Interviewer: The target is an Imm45 family immunity protein from Gammaproteobacteria: MKKLIDHPEGFASHGTILRFPAEWPYEDIVDMMLISIPDGDSEFGLVVTTGHKAGLILVKLPGECESPFGRGVRHEWLISNWDKWIYPECNASDVHFMENYPPASSERGRTT

The starting antibody Fv, numbered sequentially along each chain, is: VH: QVQLVQSGAEVKKPGSSVKVSCKASGYISTRQVISWVRQAPGQGLEYLGYIIFRNGDTNYNEKFKGRVTITADKSTSTAYMELSSLRSEDTAVYYCARSLVYFGTITSMRVWGQGTMVTVSS VL: DVVMTQSPLSLPVTLGQPASISCRSSQSLVDSDGDTFLNWFQQRPGQSPRRLIYKVSKRSSGVPDRFSGSGSGTDFTLKISRVEAEDVGVYYCMQNLQLPTTFGQGTKLEIK

Modelled complex:
Amino acid sequence: MKKLIDHPEGFASHGTILRFPAEWPYEDIVDMMLISIPDGDSEFGLVVTTGHKAGLILVKLPGECESPFGRGVRHEWLISNWDKWIYPECNASDVHFMENYPPASSERGRTT
Amino acid sequence: QVQLVQSGAEVKKPGSSVKVSCKASGYISTRQVISWVRQAPGQGLEYLGYIIFRNGDTNYNEKFKGRVTITADKSTSTAYMELSSLRSEDTAVYYCARSLVYFGTITSMRVWGQGTMVTVSS
Amino acid sequence: DVVMTQSPLSLPVTLGQPASISCRSSQSLVDSDGDTFLNWFQQRPGQSPRRLIYKVSKRSSGVPDRFSGSGSGTDFTLKISRVEAEDVGVYYCMQNLQLPTTFGQGTKLEIK
């Protein structure tokens, strides 16, 4: 996992995991995934992916979060807007990210 | 970081009303819940009520039924508490405190304002 | 209303020694999911209250680890392992399971 504040020029695409310290009603550490939401002001939202609140959509992100070149959500925007839009109970400096959960491995043989 | 900044001290006569403001600086969220708590001199903490910014939903302590009104202005991130029909017993420091609501759950009061002294005297 | 009862109401402590504050609720503070809604606040002289502990035992960000909470159901304890001069003030327990939210009477901690 990389620290978000160490990569301010980066971009987050769908599937990006944001991991950060949290309080109830979340567990002590919570993951949220950036998801594609086709009919909003932006194409992006955040869903909880860990713990008792997994599967719930936290927020639909505003259009200003997006890169002008279709590269996803700007890290710079996430950092600057963390408290307003995502989770004010932790600092953006405590947020880590990864591009996606690791793919599941499969041993299935071919079928043809 | 979020700070809650309250309006200044007030001196009021019995039977009048007071309106205290609480502005959240540096952060605005629809998930914001502002609670009001008072503390009479030398006494403990007493809950008055809350407002949820998203929808304006309120809760009031029955002890103050009919005398307390809590409102919010989302555009300025400011909550207001008005206490009417003031009595000398209402002399207290009035605090606002912020919680957040996630999926119908209201967190406990983590961030507090500086307090507003309201003195009711004849 | 849920009544919160603290003891002692006055607690003189020698610097560097432990301190312990008890809080008892008139009803269980456990919800249907097994979560317990008990919090501890510190109010230093002339200051606003500060949340120390939530969910019985979880420290708020920036709270020293010499503060710990424990208990279950209706009986709870705040402990300070080594009292420092800055710990002077009044300590309140609070329940936020049922409305109205209610506080204990407060425990005044003094250095002696």

Designer: Every structure and effect here comes from comparing computationally predicted interfaces, and none is measured.

Interviewer: What does light D31H do?

Designer: Light Asp31 has no consistent contact with the target. With histidine there, the modelled interface deteriorates. No reliable binding arrangement emerges, so the contacts offer no explanation. The start remains the parent sequence, meaning the best design so far.

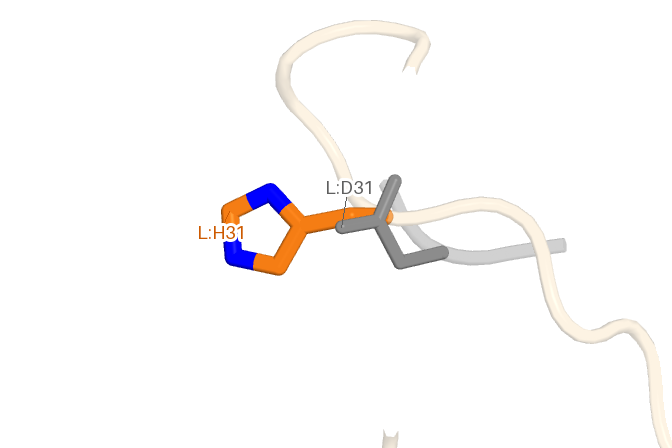
Light D31H, with the old side chain gray and the new orange; target residues, blue in close-ups, are too distant to appear. In every panel, a dashed line is a polar contact in that particular model; the text follows the consensus of the predictions, so the two can differ.

Interviewer: How about heavy I28V/R110K?

Designer: Heavy Ile28 grazes target Lys84, and heavy Arg110 rests against target Glu89 in a salt bridge. The pair is predicted to be harmless but no better, and is not kept. The lysine pairs with target Glu23 and Glu89, so the conserved charge probably suffices.

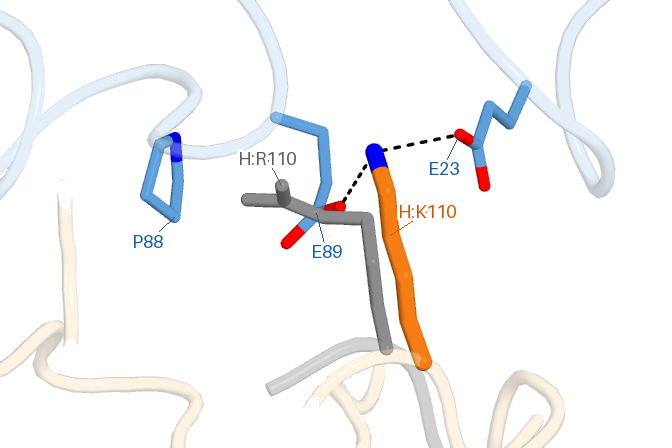
Heavy R110K with target Glu23, Pro88 and Glu89.

Interviewer: And heavy T105F with light Y54K?

Designer: Heavy Thr105 lies against target Trp24 and Pro25, and light Tyr54, in the framework, against target Glu23. This candidate is predicted to destabilize the complex. Its placement is uncertain, and neither replacement can be blamed alone.

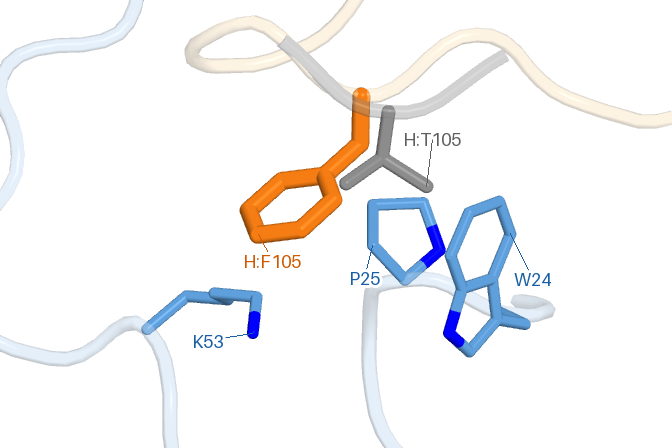
Heavy T105F with target Trp24, Pro25 and Lys53.

Interviewer: What happens with light K58N?

Designer: Light Lys58, in CDR-L2, forms a salt bridge with target Asp28. The replacement is predicted to be harmful. There is no dependable structure, but neutral asparagine cannot keep that charge pair, which is the likely cost.

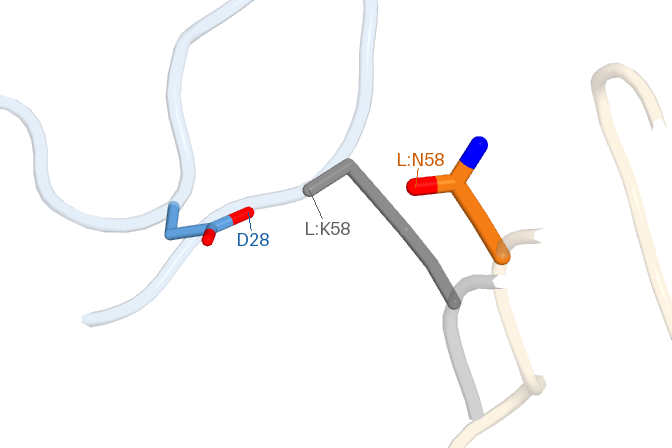
Light K58N with target Asp28.

Interviewer: What of heavy I28W/R31H/R98Y with light D33Y?

Designer: Heavy Ile28 skims target Lys84, heavy Arg31 hydrogen-bonds to the backbone of target Leu58, and heavy Arg98 pairs with target Glu89. Light Asp33 has no regular partner. The modelled interface is essentially unchanged in quality, so the parent sequence stays.

Heavy Trp28 now leans on target Lys84, and light Tyr33 on target His52. Heavy His31 touches target Leu58 and bonds to the backbone of target Trp85, while heavy Tyr98 loses the salt bridge. Gains and losses may cancel.

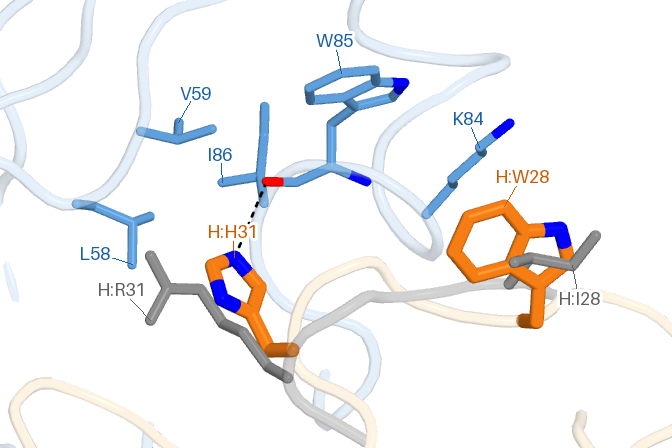
Heavy I28W/R31H with target Leu58, Lys84 and Trp85.

Interviewer: How does heavy I106N fare?

Designer: Heavy Ile106, in CDR-H3, only brushes target Trp24. Asparagine is predicted to destabilize the complex, leaving no trustworthy placement. So faint a contact hardly explains that, though isoleucine might support the loop's shape.

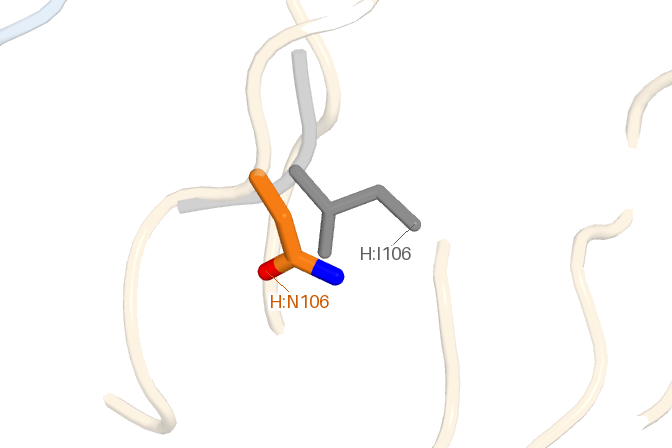
Heavy I106N, with no target residue near enough to draw.

Interviewer: And heavy Y102L/I106L/R110H with light D35S?

Designer: Heavy Tyr102 nestles among target Pro25, Tyr26, Leu58 and Tyr87, and heavy Arg110 pairs with target Glu89. Heavy Ile106 grazes target Trp24, to which light Asp35 hydrogen-bonds. The modelled interface deteriorates, and the new contacts are uncertain. Giving up an aromatic ring and charged groups together may be too much.

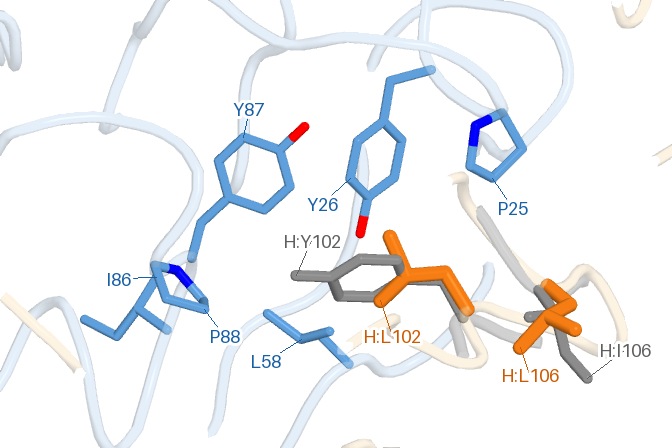
Heavy Y102L/I106L with target Pro25, Tyr26, Leu58 and Tyr87.

Interviewer: What about heavy I28T/T105E/T107P/R110K?

Designer: Heavy Ile28 skims target Lys84, and heavy Arg110 pairs with target Glu89. Heavy Thr105 sits against target Trp24 and Pro25, which heavy Thr107 just reaches. The combination is predicted to be harmful and yields no reliable arrangement. Proline could distort CDR-H3 by restricting its backbone, but its effect is not isolated.

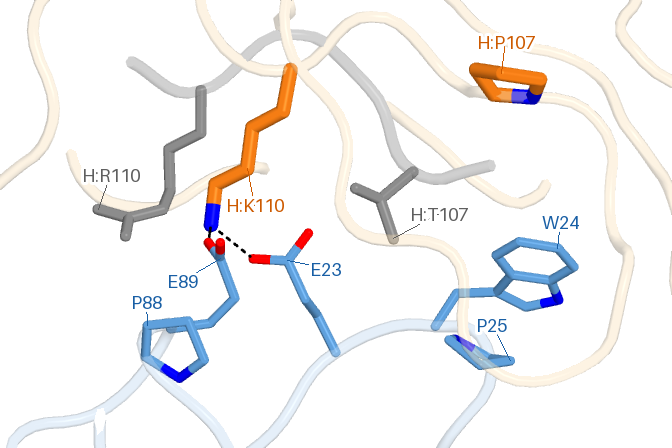
Heavy T107P/R110K with target Glu23, Trp24, Pro25 and Glu89.

Interviewer: What comes of heavy T30I/T105D?

Designer: Heavy Thr30, in CDR-H1, has no lasting target contact, while heavy Thr105 meets target Trp24 and Pro25. The modelled interface improves greatly, and this candidate becomes the parent sequence.

Heavy Ile30 lies against target Lys84 and Trp85 and shares a backbone-to-backbone hydrogen bond with that lysine. Heavy Asp105 keeps threonine's contacts and adds a salt bridge to target Lys53. Both the nonpolar surface and the charge pair plausibly contribute.

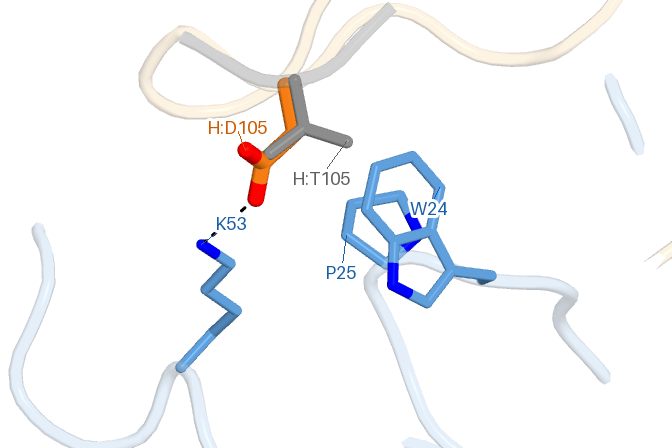
Heavy T105D with target Trp24, Pro25 and Lys53.

Interviewer: And heavy D105E/T107S with light D31H/F37L?

Designer: Heavy Asp105 pairs with target Lys53, heavy Thr107 and light Phe37 both contact target Trp24, and light Asp31 has no steady partner. The set is predicted to be helpful, and all four replacements carry forward.

Heavy Glu105 retains the salt bridge, while heavy Ser107 scarcely reaches target Trp24. Light His31 and Leu37 rest against that tryptophan, whose hydrogen bond passes from light Asp35 to light Asp33. A better fit around the ring may be the reason. Light D31H alone is unfavorable in the starting design, so either its effect depends on its neighbors or the others outweigh it.

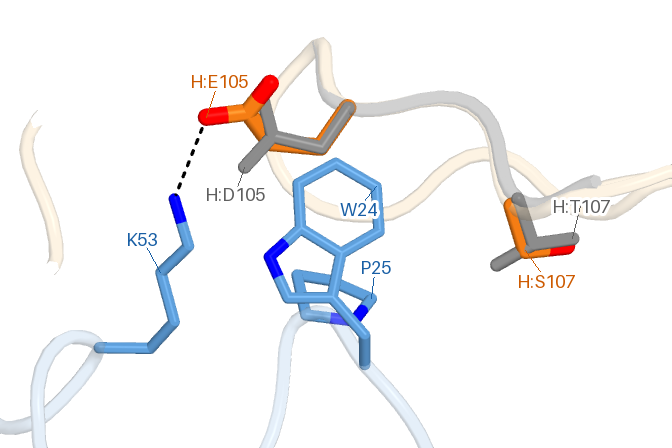
Heavy D105E/T107S with target Trp24, Pro25 and Lys53.

Interviewer: How about heavy S29R/Y102F?

Designer: Heavy Ser29 touches target Pro88, and heavy Tyr102 sits among target Pro25, Tyr26, Leu58 and Tyr87. The pair is predicted to destabilize the complex. Phenylalanine keeps the ring's contacts, but heavy Arg29 finds no stable partner and heavy Ile30 loses its hold on target Lys84. That suggests a disturbed CDR-H1, although the missing hydroxyl could matter too.

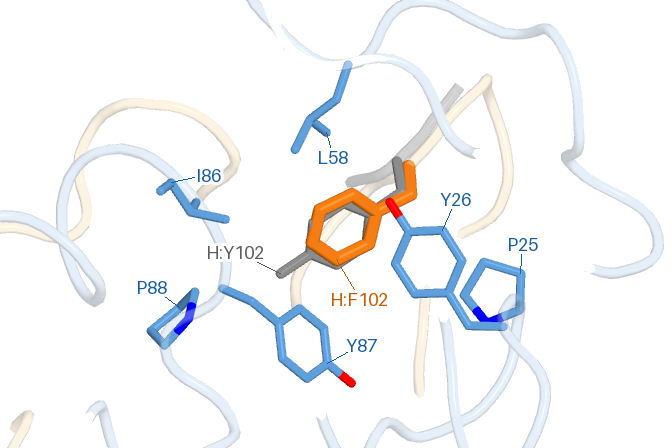
Heavy Y102F with target Pro25, Tyr26, Leu58 and Tyr87.

Interviewer: What does heavy S107T do?

Designer: Heavy Ser107 makes only glancing contact with target Trp24. With threonine restored, the modelled interface improves, giving a new parent sequence. Threonine merely brushes target Trp24 and Pro25, so contacts explain little, but its branched side chain may steady the loop. A favorable group of replacements can evidently include an unfavorable one.

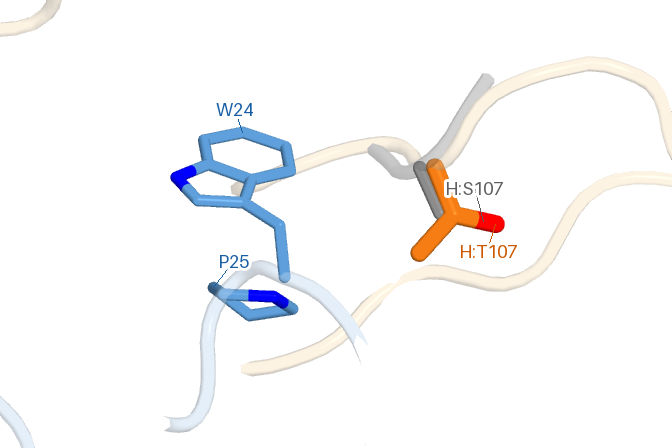
Heavy S107T with target Trp24 and Pro25.

Interviewer: And heavy R110K by itself?

Designer: Heavy Arg110 now forms salt bridges with target Glu23 and Glu89 and hydrogen-bonds to the latter's backbone. Lysine is predicted to be harmless, with no real gain, so arginine stays. Both salt bridges survive, which suggests that charge matters more than the backbone bond.

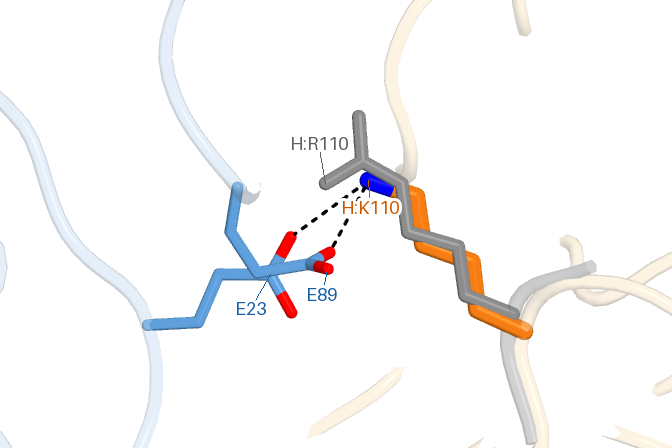
Heavy R110K with target Glu23 and Glu89.

Interviewer: What happens with heavy R31L?

Designer: Heavy Arg31 lies along target Leu58 and hydrogen-bonds to its backbone. The replacement is predicted to be harmful. Leucine only skims target Leu58 and Ile86, and its side chain cannot donate a hydrogen bond. A donor probably suits this spot, consistent with the earlier histidine also bonding to the target's backbone.

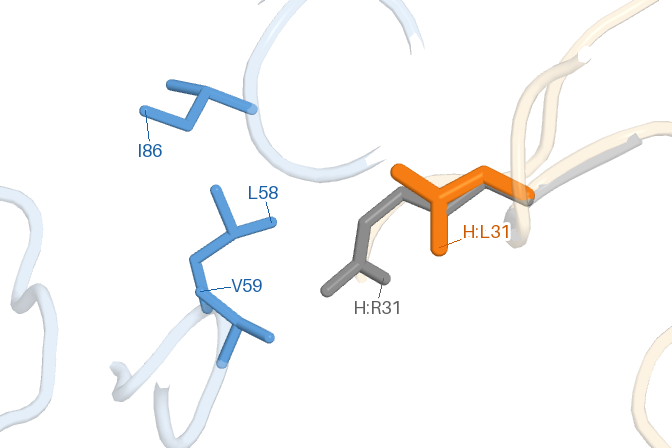
Heavy R31L with target Leu58, Val59 and Ile86.

Interviewer: What of heavy S29G/L100M/F103I with light Y54R?

Designer: Heavy Ser29 grazes target Asp83, Lys84 and Pro88, heavy Leu100 covers target Pro88 and Glu89, and light Tyr54 meets target Glu23. Heavy Phe103 fits among target Tyr26, Val48, Lys53, Leu56, Ile57 and Leu58. The modelled interface deteriorates sharply.

Heavy Ile103 no longer reaches target Val48 or Ile57, heavy Met100 loses target Glu89, and heavy Tyr102 loses target Leu58. Light Arg54 gains a salt bridge to target Glu23 as heavy Arg110 gives that one up. An underfilled hydrophobic pocket is a plausible cause, though the replacements cannot be separated.

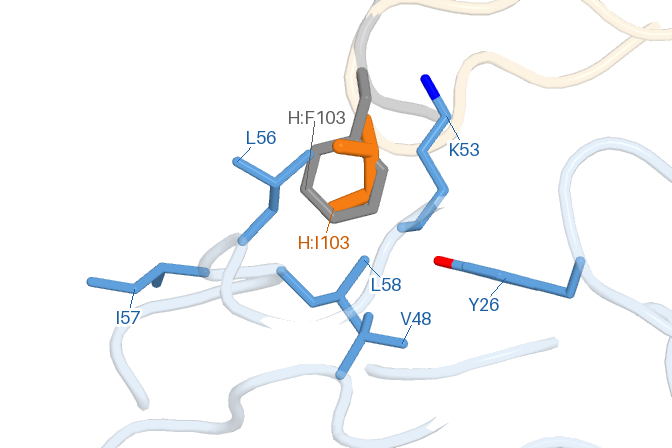
Heavy F103I with target Tyr26, Val48, Lys53, Leu56, Ile57 and Leu58.

Interviewer: How does heavy E105L fare?

Designer: Heavy Glu105 rests on target Trp24 and Pro25 and pairs with target Lys53. Leucine is predicted to destabilize the complex. It keeps the packing but loses the salt bridge, which points to negative charge as the valuable feature here.

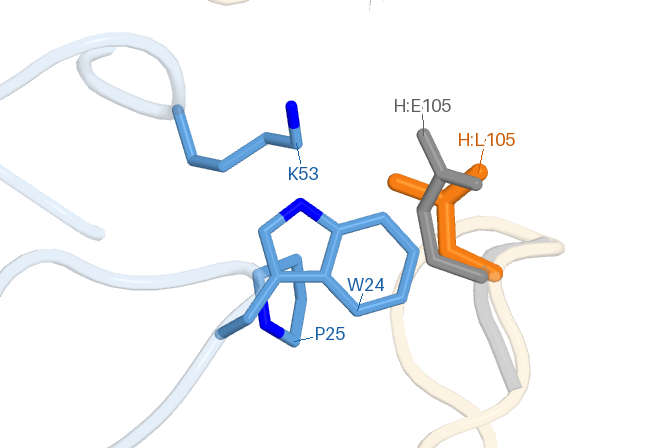
Heavy E105L with target Trp24, Pro25 and Lys53.

Interviewer: Which candidate is best overall?

Designer: The one carrying heavy T30I/T105E and light D31H/F37L, whose interface is confidently predicted and greatly improved over the start: VH: QVQLVQSGAEVKKPGSSVKVSCKASGYISIRQVISWVRQAPGQGLEYLGYIIFRNGDTNYNEKFKGRVTITADKSTSTAYMELSSLRSEDTAVYYCARSLVYFGEITSMRVWGQGTMVTVSS VL: DVVMTQSPLSLPVTLGQPASISCRSSQSLVHSDGDTLLNWFQQRPGQSPRRLIYKVSKRSSGVPDRFSGSGSGTDFTLKISRVEAEDVGVYYCMQNLQLPTTFGQGTKLEIK

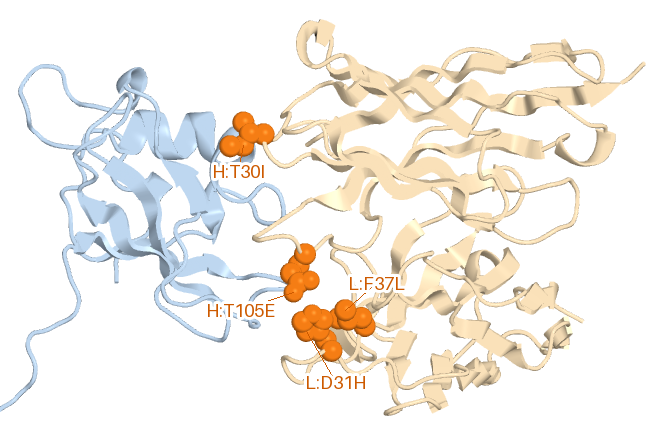
The whole final complex, with the target pale blue, the binder pale orange and side chains that differ from the start as orange spheres.

Interviewer: So what does this target want from a binder?

Designer: The predictions favor aromatic rings at heavy 102 and 103 against the hydrophobic surface around target Tyr26 and Leu58. Around them they favor complementary charges: an acid at heavy 105 for target Lys53, arginine or lysine at heavy 110 for target Glu23 and Glu89, and lysine at light 58 for target Asp28.

They also prefer a hydrogen-bond donor at heavy 31 and threonine at heavy 107. Nonpolar heavy Ile30 against target Lys84 and Trp85, and light His31 and Leu37 around target Trp24, have support only in combination.

They argue against neutralizing those charge pairs or putting a polar residue such as asparagine at heavy 106 and, less certainly, against shrinking the central rings or placing proline at heavy 107.